# Side-chain substitutions in a minibinder against a Pseudomonas tail fiber assembly protein

The site on this Pseudomonas tail fiber assembly protein poses a mixed chemical problem. A binder has to meet the backbone hydrogen-bonding groups of an exposed strand edge, cover the aromatic rings nearby, and accommodate charged side chains on either flank.

Target sequence, possibly a single domain of the protein: MKFYGNPEQPTAIYSYEADGSADWVIPKSYVLLDEAGYNAIRAIQAAENALTPEQLIAAALADRDNLLATAALRIAPLQDAVDLDEATPEDIANLKLWKQYRIALNRLEQQTAYPTTINWPVAPN

Starting minibinder, 82 residues: SRRREREEIKRRIREALDRSLEEIARSLGVKVSSSENVEVEVSPEYEPAIRLKGIDAEDAEKLFRAIREMAREIVREYRRRR

This is the structural model for those sequences.
């Protein structure tokens, strides 16, 4: 396939057959794109489709809340074992790791690049 | 006339795209948001010429091949019946 841009619709990219069989329908105003031209238009498209900060925050909070719910399910039986003096050393270690994970999830907004880039904490095994 | 025949073939290809493009794209793993991403013309030699709009480069060849075969079959069917 070969790719054309349209100066009157500068974010549009059109594909035509590379063998020339479709050349008769290509508007004269269209411009054949090399790799650099193609990539430049793709960069403009990506910038126009970028989420707003508000949209990024909403998506991050939804993902966080799902992870918090999972953490709560993992923590509850470990905490019960501690409370009843039935926890193994592994239970105690896992409880600490899950609680640290939950704390990190509640501190996403303190990250330098939040909400554009988020370093998600890694869940314990 | 030949022009009228080519316009009728083009119309039939458009109808087939409107019905089928989403299914074709899904079977190929290609993202297409609208049948308007594909335009087809018919040459004086009754050969389909296909334009794709907004299709990623890695997907364009697969989608092109499938649409060209569909369009060629529609041309063959139309011309067989005349």
């Amino acid at each position: 396939m070969k790719f054309y841009g349209n100066p009157e619709q500068p974010t549009a990219i059109y594909s035509y057959e590379a063998d020339g069989s479709a050349d008769w329908v290509i508007p004269k105003s269209y411009v054949l794109l090399d790799e650099a031209g193609y990539n430049a238009i793709r960069a403009i498209q990506a910038a126009e489709n970028a989420l707003t900060p508000e949209q990024l925050i909403a998506a991050a909070l939804a993902d966080r809340d799902n992870l918090l719910a999972t953490a709560a399910l993992r923590i509850a039986p470990l905490q019960d074992a501690v409370d009843l003096d039935e926890a193994t050393p592994e239970d105690i270690a896992n409880l600490k790791l899950w609680k640290q994970y939950r704390i990190a999830l509640n501190r996403l907004e303190q990250q330098t690049a939040y909400p554009t880039t988020i370093n998600w904490p890694v869940a314990p095994n | 006339s030949r022009r009228r025949e080519r316009e009728e073939i083009k119309r039939r290809i458009r109808e087939a795209l409107d019905r089928s493009l989403e299914e074709i794209a899904r079977s190929l793993g290609v993202k297409v948001s609208s049948s308007e991403n594909v335009e087809v013309e018919v040459s004086p030699e009754y050969e389909p010429a296909i334009r794709l709009k907004g299709i990623d480069a890695e997907d364009a060849e697969k989608l092109f091949r499938a649409i060209r075969e569909m369009a060629r079959e529609i041309v063959r069917e139309y011309r067989r019946r005349r």

The binder's second strand and the following loop pair with the target backbone at Ser15 and Ile13. Its first strand lies against target Trp24 and Val25, and its second helix reaches target Met1, Phe3 and Glu17. All structures here are computed, and the effect of each substitution is inferred from a predicted complex rather than measured. Each mutant is built on, and compared with, the best design so far, called the current lead.

## The tryptophan patch and the second helix

Ser43Tyr places a large ring on the binder's first strand, where serine rests against target Trp24. Computed binding goes down. The mutant has no reliably predicted placement on the target, possibly because tyrosine needs more room than this spot offers.

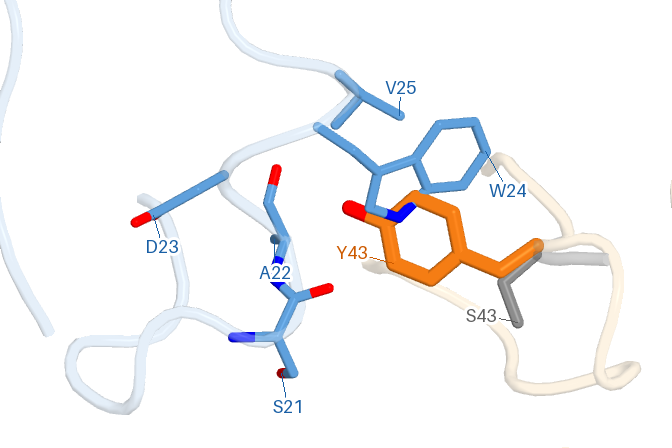
Ser43Tyr overlaid on the earlier design's pose near target Ala22, Trp24 and Val25, with the old side chain gray, the new one orange and target residues blue. Only one of the repeated predictions is pictured each time, with dashes for its possible hydrogen bonds; a bond that most other predictions lack is treated as absent in the text.

In the second helix, Phe64Ala removes a ring that contacts target Met1 and Glu17. This mutant ranks worse, and its binding mode is uncertain. A methyl group probably cannot fill the space between the helix and the target.

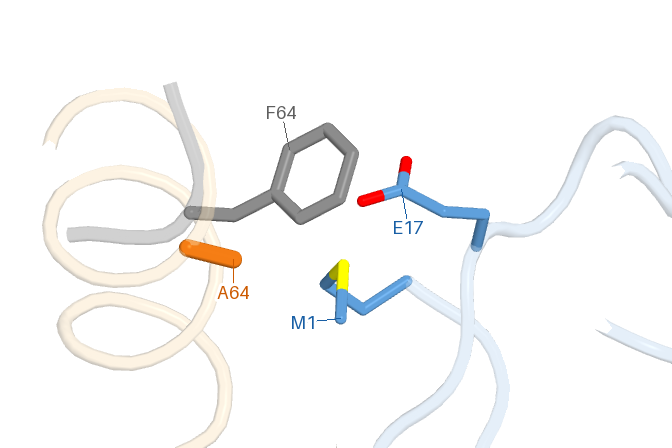
Phe64Ala with target Met1 and Glu17.

Glu41Asp shortens an acidic first-strand residue that lies against target Trp24 and Val25. The modelled interface improves, and the mutant becomes the current lead. Aspartate touches the same residues, so the contacts do not explain the gain, although a shorter side chain may lose less freedom in the complex.

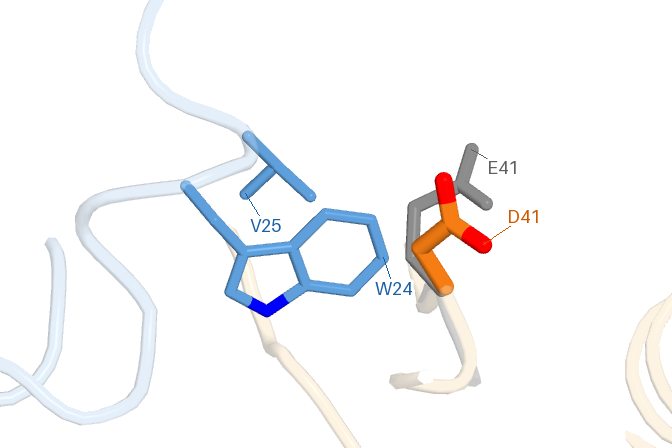
Glu41Asp with target Trp24 and Val25.

Ser43Arg replaces the serine beside target Trp24 with a long, positively charged residue. Computed binding goes down sharply, and no dependable pose emerges. Tyrosine and arginine differ in chemistry but are both large, which suggests that space is limiting.

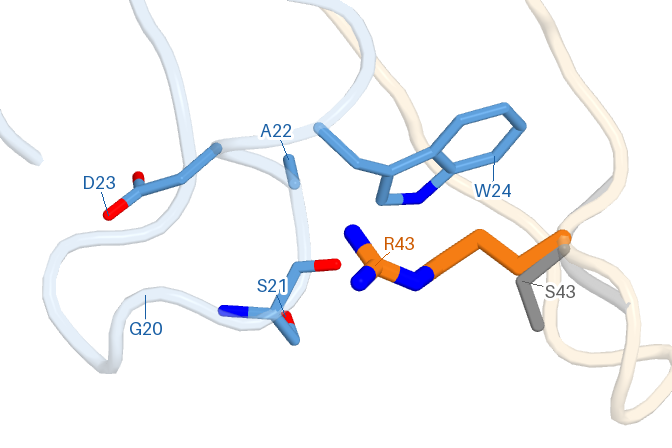
Ser43Arg overlaid on the earlier design's pose near target Ser21, Asp23 and Trp24.

## The paired strand and its flanks

Binder Arg51, on the second strand, lies against target Tyr14 and Tyr16, and Arg51Ala cuts it back to a methyl group. The mutant ranks far worse. Its position on the target is unresolved, plausibly because the tyrosines need a longer side chain to cover them.

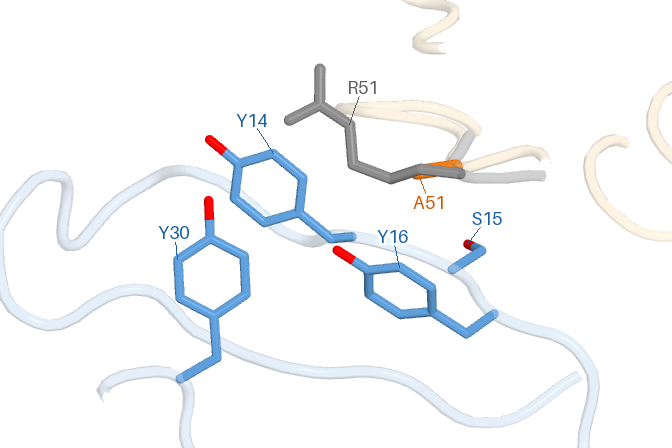
Arg51Ala with target Tyr14, Ser15, Tyr16 and Tyr30.

Asp41Gly removes the side chain that meets target Trp24 and Val25. The modelled interface deteriorates severely, leaving no trustworthy pose. Glycine offers these residues little surface and may also loosen the strand.

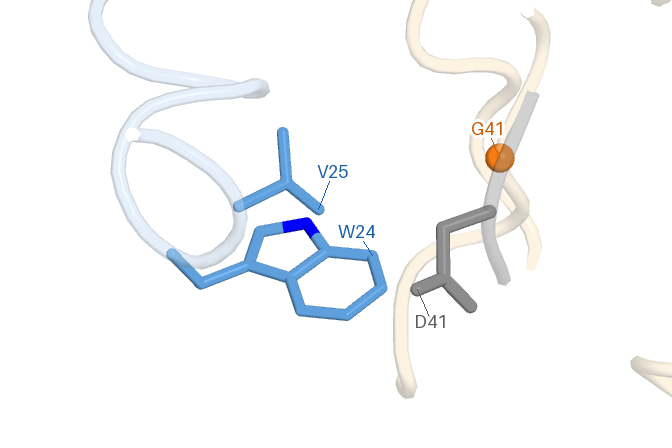
Asp41Gly with target Trp24 and Val25.

In the loop after the second strand, binder Asp56 forms a salt bridge with target Arg42. Asp56Asn, which keeps the shape but removes the charge, is predicted to weaken binding. Asparagine only grazes target Tyr38 and Arg42, and binder Leu52 loses a contact with target Met1. The missing charge pair is the likeliest cause.

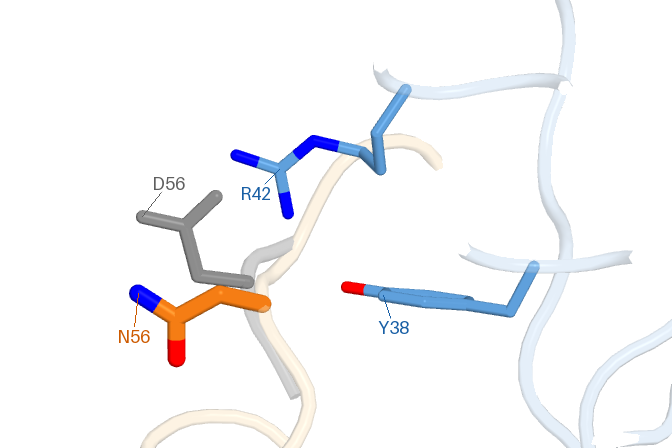
Asp56Asn with target Tyr38 and Arg42.

Asp56Gln exchanges the same partner of target Arg42 for a longer neutral amide. Computed binding goes down steeply, and the complex cannot be modelled with confidence. Neither amide supplies a negative charge, and the extra length may fit the loop poorly.

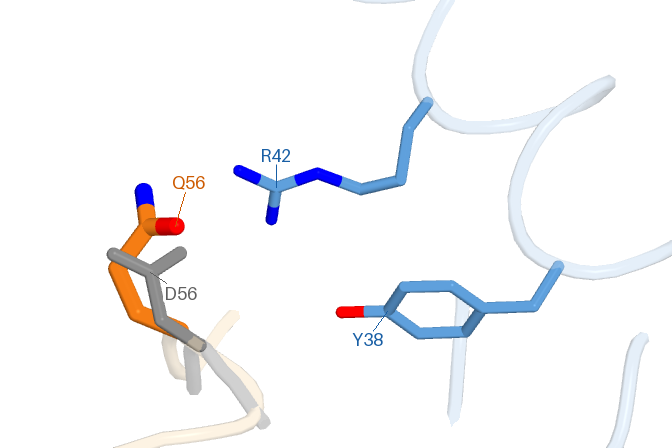
Asp56Gln overlaid on the earlier design's pose near target Tyr38 and Arg42.

In the current lead, binder Leu52 touches target Met1 and Ser15 and shares a backbone hydrogen bond with Ser15. Leu52Met, an unbranched hydrophobic replacement, ranks worse. The hydrogen bond survives but the packing does not, suggesting that leucine's branched shape fits better.

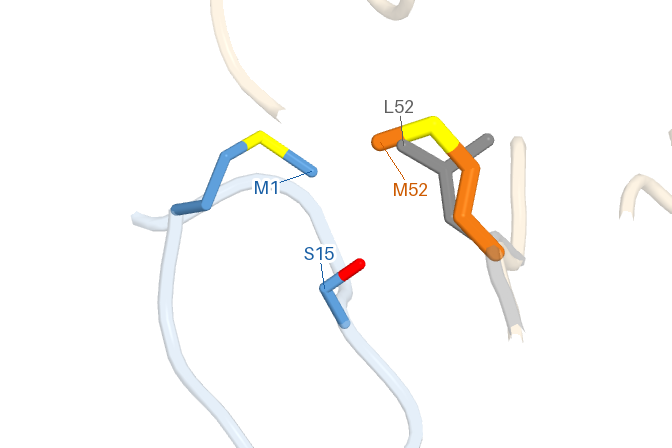
Leu52Met with target Met1 and Ser15.

Arg68Pro alters a second-helix residue that forms a salt bridge with target Glu17 in the current lead. It is predicted to weaken binding greatly, and the pose becomes uncertain. Proline removes the charge and probably distorts the helix, and this mutant cannot separate those effects.

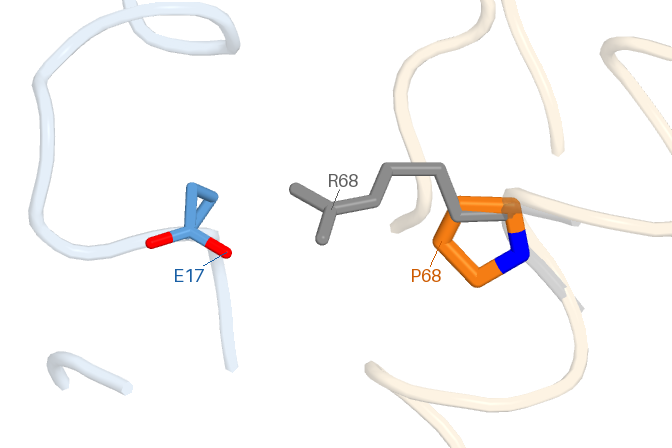
Arg68Pro overlaid on the earlier design's pose near target Glu17.

Leu52Asn puts a polar group where leucine meets target Met1 and Ser15. The mutant ranks far worse, with no reliable docking arrangement. Taken with the methionine result, this suggests that both hydrophobicity and shape matter here.

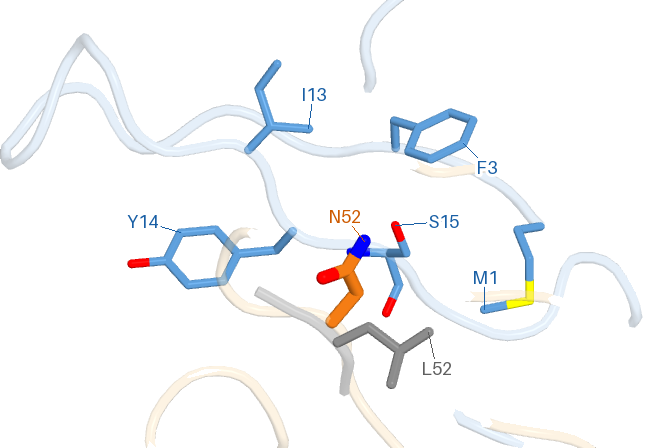
Leu52Asn overlaid on the earlier design's pose near target Met1, Phe3 and Ile13 to Ser15.

Next along the strand, binder Lys53 lies against target Tyr14. With Lys53Leu, the modelled interface deteriorates markedly, and the binder's placement is in doubt. Lysine may suit the site because its flexible chain can follow the ring while its amine stays in polar surroundings, a combination leucine lacks.

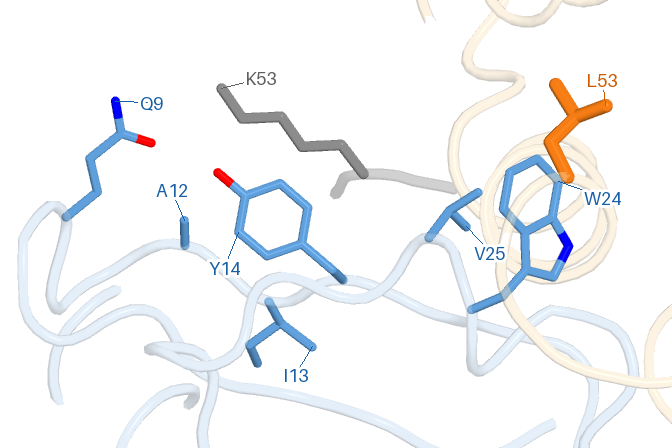
Lys53Leu overlaid on the earlier design's pose near target Gln9, Tyr14, Trp24 and Val25.

Arg51Gln introduces a shorter, neutral side chain where arginine covers target Tyr14 and Tyr16. Computed binding goes up, making this the current lead. Glutamine retains contact with both rings and adds a hydrogen bond to Tyr16. In light of the alanine mutant, the position appears to need reach rather than positive charge.

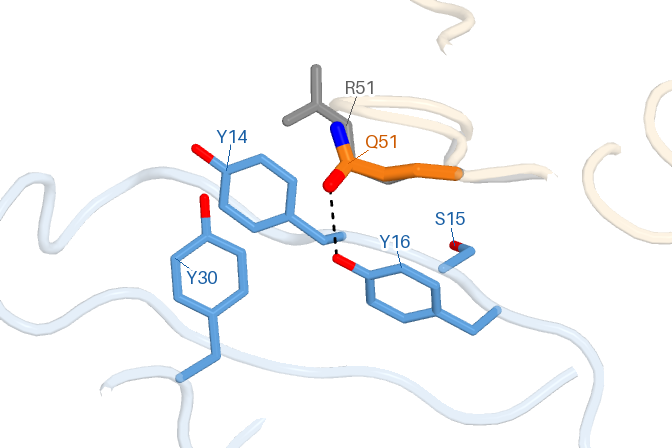
Arg51Gln with target Tyr14, Ser15, Tyr16 and Tyr30.

## The first strand, the loop and the helices

Asp41Pro constrains the binder's backbone at the residue touching target Trp24 and Val25. It ranks far worse. Proline still contacts both, but binder Leu52 no longer rests against target Ser15. As with glycine, altered strand geometry is a plausible cause.

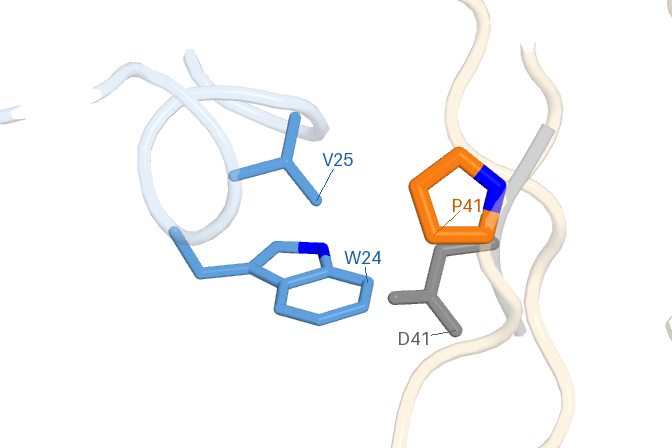
Asp41Pro with target Trp24 and Val25.

Gly54Asn adds a side chain to the loop residue that shares a backbone hydrogen bond with target Ile13. The substitution is predicted to strengthen binding and is carried into the current lead. Asparagine keeps that bond, while its side chain hydrogen-bonds to the Ile13 backbone and to target Gln45. Binder Phe64 gains contact with target Ser15 and Tyr16, whereas Leu52 loses its packing against Ser15. The amide probably helps by engaging polar groups that glycine cannot reach.

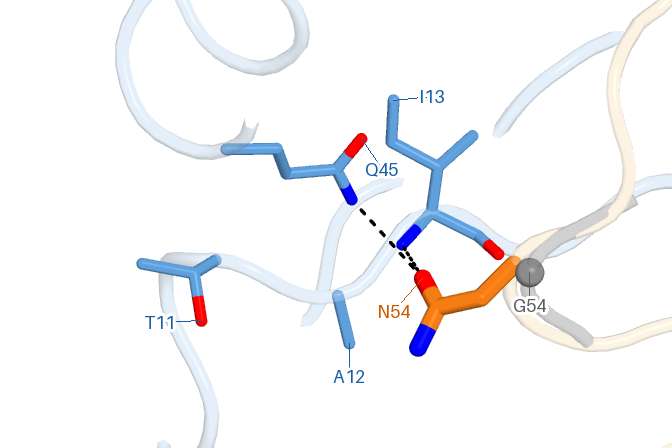
Gly54Asn with target Thr11, Ala12, Ile13 and Gln45.

Ala57Gln enlarges the second-helix residue that touches target Phe3. Computed binding is essentially unchanged, so the current lead keeps alanine. Glutamine also contacts Phe3, and its extra atoms seem to be tolerated without adding anything useful.

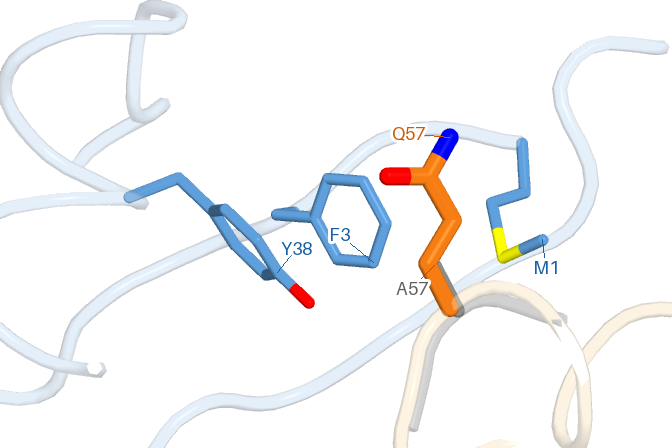
Ala57Gln with target Met1, Phe3 and Tyr38.

Arg6Glu reverses a charge in the binder's first helix, where arginine only brushes target Trp24. The mutant ranks worse. Glutamate makes no consistent contact with the target, although the backbone of binder Ala57 gains a hydrogen bond to target Tyr38. These contacts do not readily account for the decline, which may reflect longer-range electrostatics.

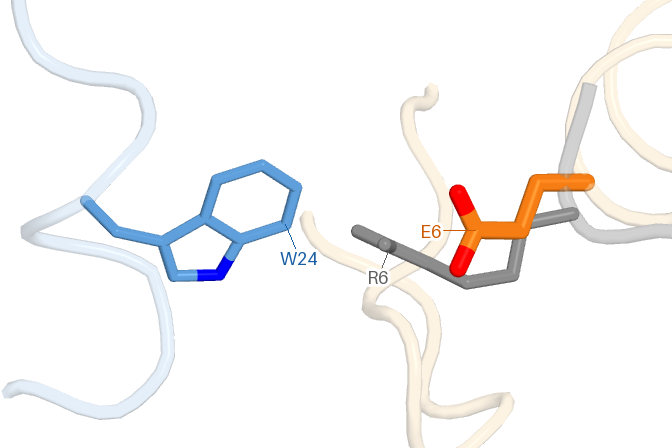
Arg6Glu with target Trp24.

## What the site favors

The best design combines Glu41Asp, Arg51Gln and Gly54Asn. It ranks far better than the starting design, and its interface is predicted with confidence.

Final sequence: SRRREREEIKRRIREALDRSLEEIARSLGVKVSSSENVEVDVSPEYEPAIQLKNIDAEDAEKLFRAIREMAREIVREYRRRR

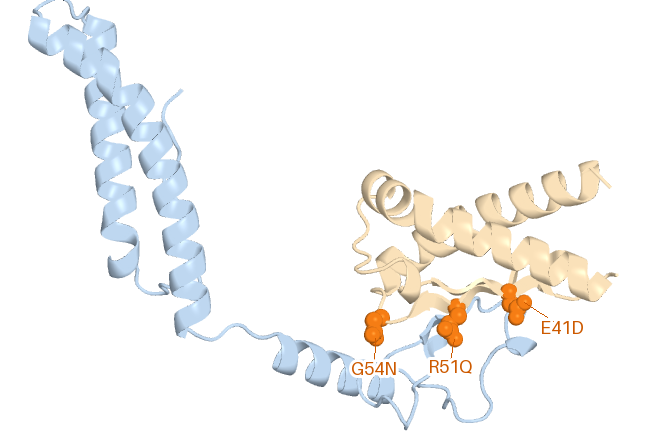
The whole final complex, with the target pale blue, the binder pale orange and the side chains that differ from the start as orange spheres.

The predictions favor a binder that pairs its backbone with target Ile13 and Ser15 through positions 54 and 52, and reinforces this pairing with side chains. Glutamine at binder position 51 covers target Tyr14 and Tyr16 and hydrogen-bonds to the latter. Leucine is preferred at 52, although only its backbone bond persists in the final model. Lysine at 53 lies along target Tyr14 and, in that model, hydrogen-bonds to Gln9. Asparagine at 54 links target Ile13 and Gln45.

Around this strand, the models favor a short acidic residue at binder position 41 and a small one at 43, both against target Trp24, and a large hydrophobic ring at 64 against target Met1 and Ser15 to Glu17. Complementary charges flank the site, with binder Asp56 facing target Arg42 and binder Arg68 facing target Glu17. Position 57 accepts alanine or glutamine.

The predictions argue against bulk at binder position 43, truncation to alanine at 51 or 64, methionine or asparagine at 52, leucine at 53, neutral amides at 56 and charge reversal at 6. They also disfavor glycine or proline at 41 in the first strand and proline at 68 in the second helix.